The surface this nanobody covers on Sulfurospirillum cytochrome c is helical and largely polar, with charged side chains lying among asparagine, serine, isoleucine and a pair of tyrosines. Every structure and effect described here is predicted, and none rests on a measurement.

The target sequence: MKRFQITMILASLSLVYSLNAAEEIEKINAVVMLNMENGLANIQKGFLYNNMKLVQDGIEQVEKENSTYDNRNAIKAFLPEGKKQMENLAFISSKRIDNAAKEMKYYLSVQQPRKAFSAFSDIVNACTDCHTLVRGW

The starting nanobody: EVQLLESGGGEVQPGGSLRLSCAASGFEIWVERMSWYRQAPGKQREWVSHISAGGRTDYAESVKGRFTISRDNAKNTLYLQMSSLRAEDTAVYYCARNGGGNPEDVDVWGQGTLVTVKP

Co-folded model of the target and the binder:
């Protein structure tokens, strides 16, 4: 094979490898976000139907999925290539979610579900703050 | 090292206004729940107001409508705007960070700033 043709083949393989890695990271992030959505929906459903077990289960699911973003290096890996400089803001959003989840669990434990529901709005706001930066909306 | 430094206290006439500031260092204030407390001479320290990490605010009934808690995340500074001040508002005011698993527990206190409302 000519030296030029080998160079073109190697450049093509490197591009395919980079696209596959980016696609895999995108798939992981999509699954985490789907599971996060399910956790948020269970929190809301639990409040609407006075099912505090479902609320607690939803909080724990949100915490579990949010642990994917538990440090700046993890967050940077999941940010779009053009948005890597936003890792600090995304990390702050993740910490806001964790703190609001702790607040919700506390208010449930002292039988103040109205305050727990108020803290739930902090979770949703943190999600939208990060999505505004990442998705442009 | 985590620190909270209050300023802006002083003497004011009844009906007057003051703005207290709390400069935070060692952490970012918008990640945590932040609060103001006050302690009048001979009294127990009492909660005045808080702002959650998400920006939700709440106030003690005795100050509602007269006091406004806010923050400037770029300056890492918490504020308490006090208006329509009364003699019973005379106290040392403390900036506080609520930490740990119980959001109503304080894990960091400031040194306090004195507010005196003359009779």
């Amino acid at each position: 094979m000519k030296r030029f043709q080998i160079t073109m083949i190697l450049a093509s393989l490197s591009l395919v490898y980079s696209l596959n890695a980016a696609e895999e990271i995108e798939k992981i992030n999509a699954v985490v976000m789907l599971n996060m959505e399910n956790g948020l929906a269970n929190i809301q459903k639990g409040f609407l139907y006075n099912n505090m077990k479902l609320v607690q289960d939803g909080i724990e699911q949100v915490e579990k999925e949010n642990s994917t973003y538990d440090n700046r290096n993890a967050i940077k890996a999941f940010l779009p290539e053009g948005k890597k400089q936003m890792e600090n803001l995304a990390f702050i959003s993740s910490k806001r979610i964790d703190n609001a989840a702790k607040e919700m669990k506390y208010y449930l434990s002292v039988q103040q579900p109205r305050k727990a529901f108020s803290a739930f709005s902090d979770i949703v706001n943190a999600c939208t703050d990060c999505h505004t930066l990442v998705r442009g909306w | 090292e985590v620190q909270l430094l209050e300023s802006g206290g002083g003497e004011v006439q009844p009906g007057g206004s003051l703005r207290l500031s709390c400069a935070a260092s060692g952490f970012e204030i918008w990640v945590e729940r932040m609060s103001w407390y006050r302690q009048a001479p001979g009294k127990q320290r009492e909660w005045v107001s808080h702002i959650s990490a998400g920006g939700r605010t709440d106030y003690a009934e005795s100050v509602k409508g007269r006091f406004t808690i806010s923050r400037d995340n770029a300056k890492n500074t918490l504020y308490l705007q006090m208006s329509s001040l009364r003699a019973e508002d005379t106290a040392v005011y403390y900036c506080a960070r609520n930490g740990g698993g119980n959001p109503e527990d304080v894990d960091v206190w400031g040194q306090g700033t004195l507010v005196t409302v003359k009779p």

Numbering runs sequentially along each chain, with no antibody scheme. Each variant is built on and compared with the working design, meaning the best so far.

## Positions 28 and 103

Will Glu28 to Phe with Pro103 to Met let the binder engage the target more strongly? No, less strongly, the prediction says. Pro103, in CDR3, rests against the target's Glu103, Tyr106 and Tyr107, while Glu28 only grazes the surface. The variant has no reliable pose, so losing the proline's fit is just one possible cause.

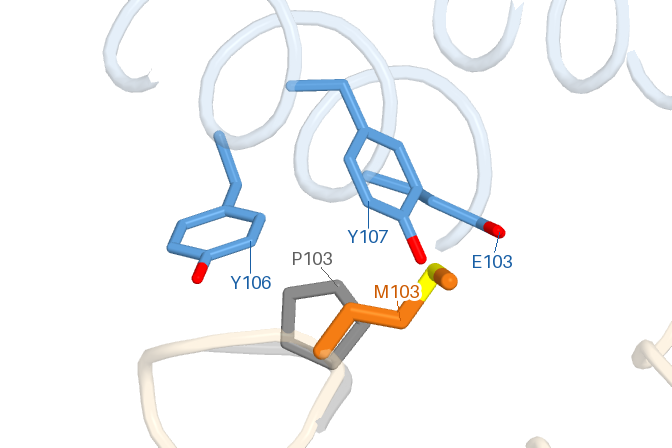
Pro103 to Met, laid onto the earlier pose, with the old side chain gray, the new one orange and target Glu103, Tyr106 and Tyr107 blue. These views use one predicted model apiece and draw its polar contacts as dashes; some don't hold up in repeat predictions, and the text doesn't count them.

## Positions 31 and 52

Does binding get worse or better with Val31 to Ile and Ser52 to His? Worse, the prediction suggests. Val31 sits against target Ile92 and Lys95, and Ser52 hydrogen bonds to target Asp122. Either larger side chain might crowd its site, but no dependable structure emerges to show it.

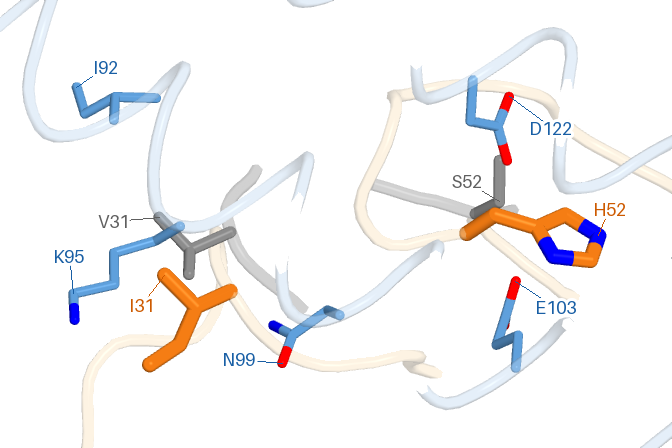
Val31 to Ile and Ser52 to His, with target Ile92, Lys95, Asn99 and Asp122.

## Serine at 28 and 103

Is Glu28 to Ser with Pro103 to Ser worth pursuing? No, it is predicted to bind worse, and it cannot be placed with confidence. Serine plausibly offers the target's tyrosines less nonpolar surface than proline does, although either substitution could be responsible.

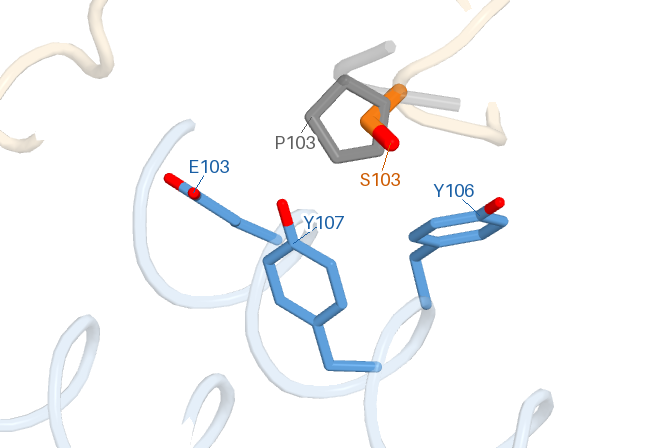
Pro103 to Ser, with target Glu103, Tyr106 and Tyr107.

## Position 33

Will Arg33 to Phe strengthen the binder's hold? No, predicted binding is about the same, and the starting design stays. Arginine makes a salt bridge to target Glu103 and a hydrogen bond to target Tyr107, whereas phenylalanine simply leans on that glutamate. A new salt bridge between binder Asp58 and target Lys115 may offset the loss.

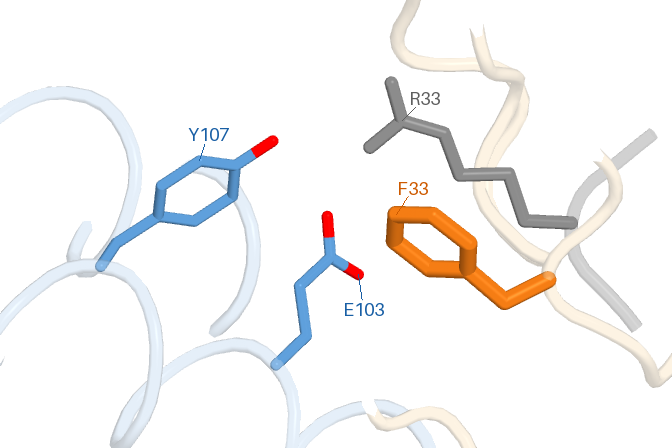
Arg33 to Phe, with target Glu103 and Tyr107.

## Positions 28 and 53

Is binding worse or better with Glu28 to Asp and Ala53 to Gln? Better, as computed, and this becomes the working design. Alanine scarcely reaches target Arg96, but the longer glutamine extends from CDR2 to lie against both Arg96 and Asn99. Position 28 stays marginal, which makes glutamine the likelier contributor, though neither substitution is tested alone.

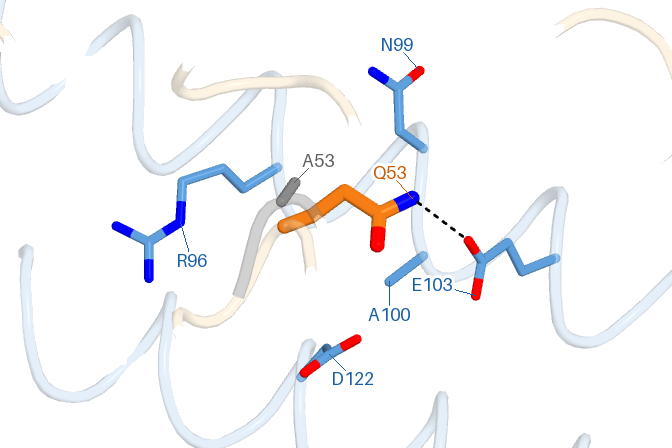
Ala53 to Gln, with target Arg96, Asn99 and Asp122.

## Asparagine at 103

Is Pro103 to Asn worth pursuing for binding? No, its modelled binding is worse. Asparagine only brushes target Tyr106 and gives up proline's contacts with target Glu103 and Tyr107. New hydrogen bonds elsewhere, to target Arg96 and Ser118, apparently cannot make up for that packing.

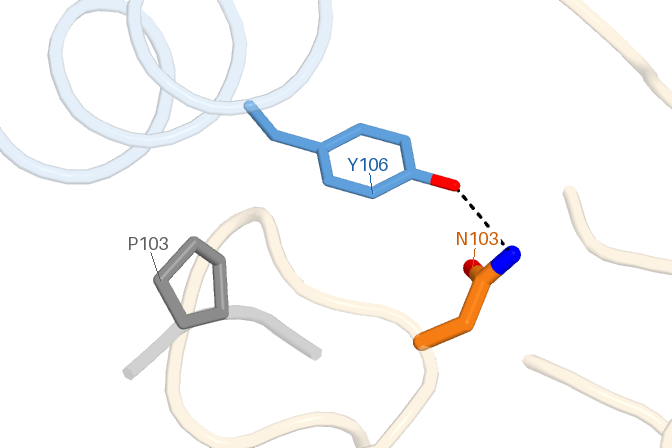
Pro103 to Asn near target Tyr106, with the old binder laid onto the new pose.

## Arginine at 103

Will Pro103 to Arg make the binder engage more strongly? No, it is expected to engage about as strongly, so proline stays. Arginine keeps contact with target Tyr106 and forms a salt bridge with target Glu103, while binder Glu32 gains one with target Lys95. These charge pairs may repay the lost packing on target Tyr107.

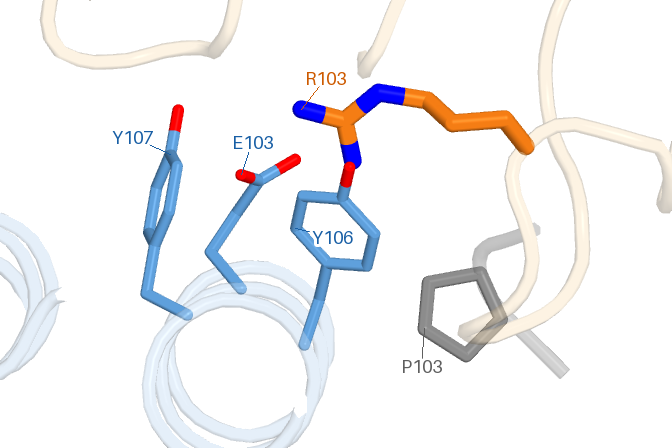
Pro103 to Arg near target Glu103, Tyr106 and Tyr107, with the old binder laid onto the new pose.

## Position 105

Does Asp105 to Leu make binding worse or better? Better, according to the prediction, and leucine joins the working design. Neither residue touches the target consistently, so the contacts do not explain the gain. Removing a charge might affect how CDR3 settles.

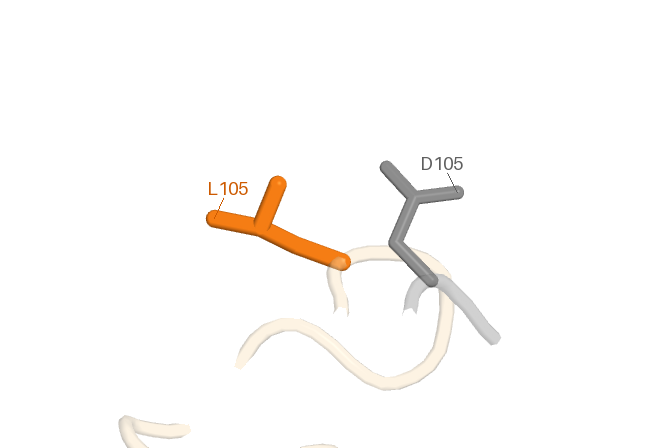
Asp105 to Leu, with no target residue close enough to draw.

## Positions 53 and 54

Is Gln53 to His with Gly54 to Tyr worth taking further? No, predicted binding is far worse, with no trustworthy pose. In the working design, Gln53 lies against target Arg96, and the backbone of Gly54 hydrogen bonds to target Asp122. Such a close approach may leave little room for two rings.

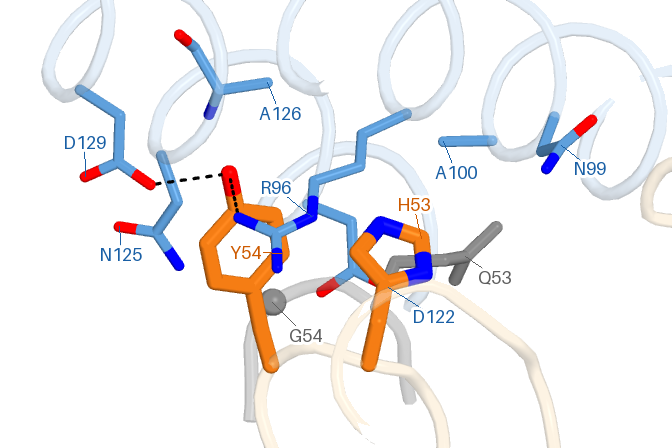
Gln53 to His and Gly54 to Tyr, with target Arg96, Asn99, Asp122 and Asp129.

## Aspartate at 31

Will Val31 to Asp tighten the interaction? No, it is predicted to be far weaker, and no convincing complex results. Valine, in CDR1, nestles against target Ile92, Lys95 and Arg96 while its backbone bonds to target Asn99. An acid might seem suited to lysine and arginine, but their long hydrocarbon stems probably favor a nonpolar neighbor.

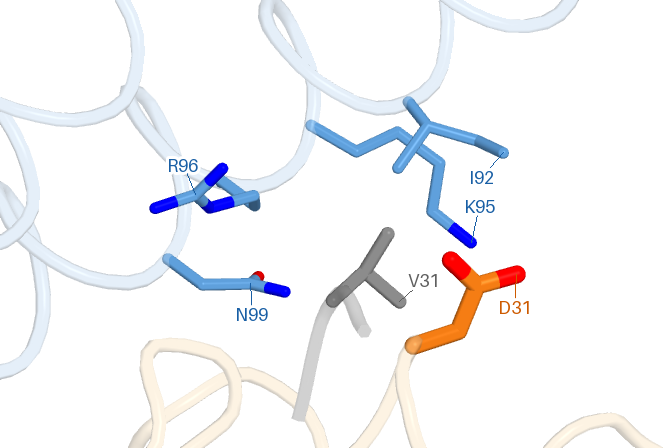
Val31 to Asp, with target Ile92, Lys95, Arg96 and Asn99.

## Positions 31, 32 and 100

Does binding get worse or better with Val31 to Ile, Glu32 to Tyr and Gly100 to His? Better, by prediction, and all three are carried forward. Where glycine only skims target Lys102, histidine hydrogen bonds to target Asp98 and presses against it and Asn99. Position 32 remains peripheral, and Ile31 loses valine's packing with target Ile92 and Arg96. Histidine looks helpful, but its share cannot be separated.

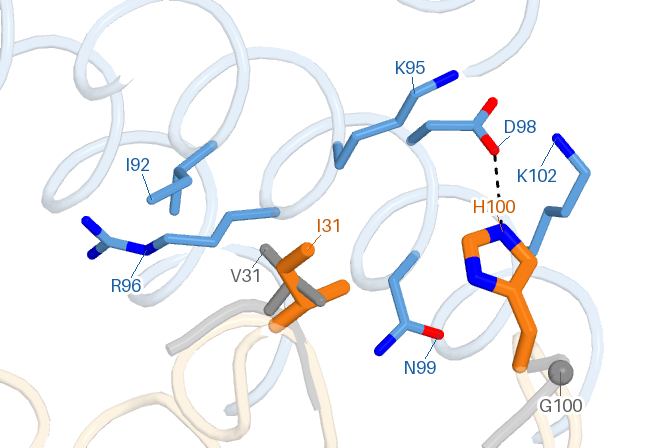
Val31 to Ile and Gly100 to His, with target Lys95, Asp98, Asn99 and Lys102.

## Position 54

Is Gly54 to Tyr worth pursuing by itself? No, it is computed to bind far worse, and its placement is uncertain. Glycine makes only glancing contact with target Asp122 here, so its value probably lies in its small size or the backbone shapes it allows.

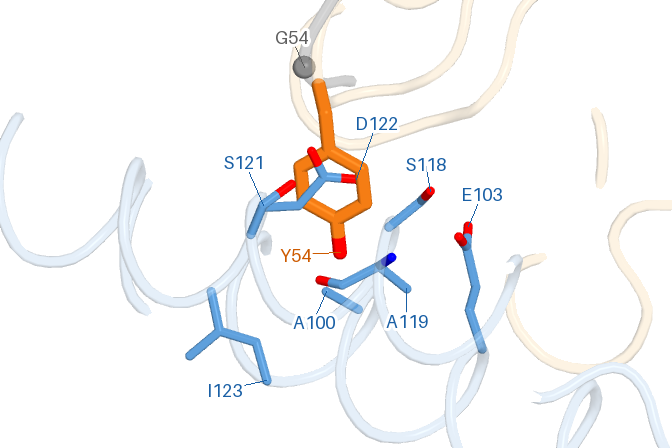
Gly54 to Tyr, laid onto the earlier pose, with target Ala100, Ser118, Ala119 and Asp122.

## Valine at 31

Will changing Ile31 back to Val let the binder engage more strongly? Yes, more strongly as modelled, and this becomes the working design. Valine keeps the backbone bond to target Asn99 and broadens its packing from target Lys95 to Arg96 and Asn99 too. The smaller side chain seems to fit better, even though binder Arg56 loses hydrogen bonds to target Ser118 and Ser121.

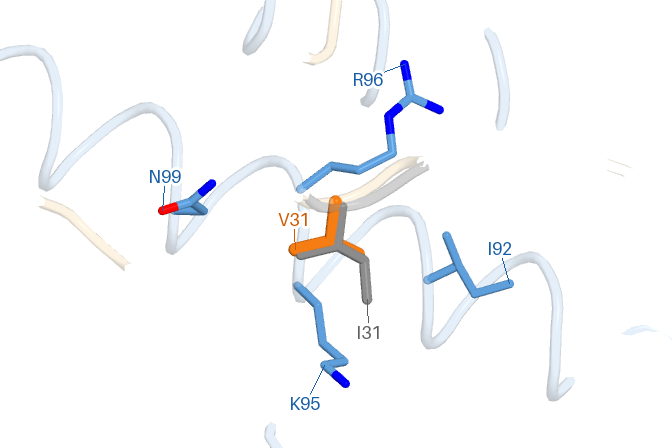
Ile31 to Val, with target Ile92, Lys95, Arg96 and Asn99.

## Positions 33, 53 and 104

Is binding worse or better with Arg33 to Ile, Gln53 to His and Glu104 to Val? Far worse, the prediction indicates. All three replacements still touch the target, but the hydrogen bonds from Arg33 and Glu104 to target Tyr107 vanish, as do those from Gln53 to target Arg96. Packing appears a poor substitute for this whole network, despite new polar contacts elsewhere.

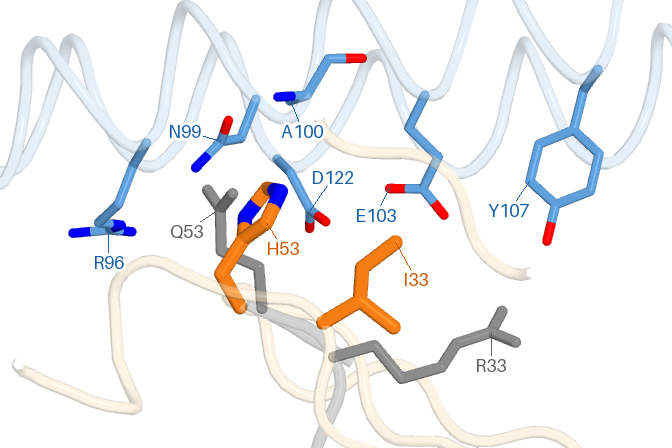
Arg33 to Ile and Gln53 to His, with target Arg96, Glu103, Tyr107 and Asp122.

## Positions 28, 53 and 101

Is a variant with Asp28 to Phe, Gln53 to Glu and Gly101 to Leu worth pursuing? No, it is expected to bind far worse, and it finds no clear pose. Glutamate could put a negative charge beside target Asp122, and leucine could disturb the backbone bond from Gly101 to target Asn99. Phenylalanine also adds bulk near target Ile92, so the cause stays open.

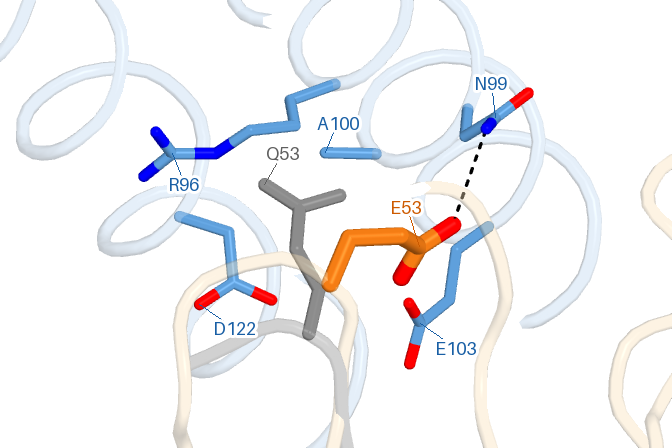
Gln53 to Glu, with target Arg96, Asn99, Glu103 and Asp122.

## What this target wants

The best design carries Glu28 to Asp, Glu32 to Tyr, Ala53 to Gln, Gly100 to His and Asp105 to Leu. It is predicted to bind far better than the start, with moderate confidence in the modelled interface.

Its sequence: EVQLLESGGGEVQPGGSLRLSCAASGFDIWVYRMSWYRQAPGKQREWVSHISQGGRTDYAESVKGRFTISRDNAKNTLYLQMSSLRAEDTAVYYCARNGHGNPELVDVWGQGTLVTVKP

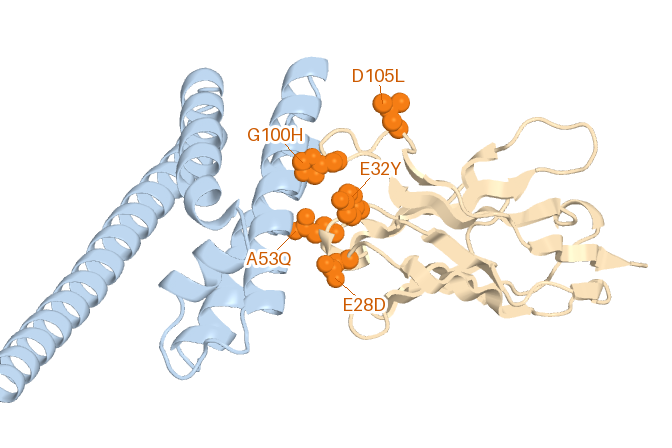
The final complex, with the target pale blue, the binder pale orange and side chains that differ from the start as orange spheres.

The predictions favor compact nonpolar contacts set among hydrogen bonds. In CDR1, Trp30 and Val31 cover the patch around target Ile92, Lys95 and Arg96, with valine preferred to isoleucine. In CDR2, the favored arrangement has a neutral Gln53 bonding to target Arg96, with Gly54 and Arg56 engaging target Asp122. In CDR3, His100 reaches target Asp98, and Pro103 lies against the tyrosine pair, where arginine does about as well. Leucine is preferred to aspartate at binder position 105, despite having no steady contact. Support for Gln53 and His100 comes only from combined substitutions.

The predictions argue against an acid at binder position 31, a bulky ring at 54 and a short polar side chain at 103. They also disfavor giving up the hydrogen bonds of Arg33, Gln53 and Glu104 together.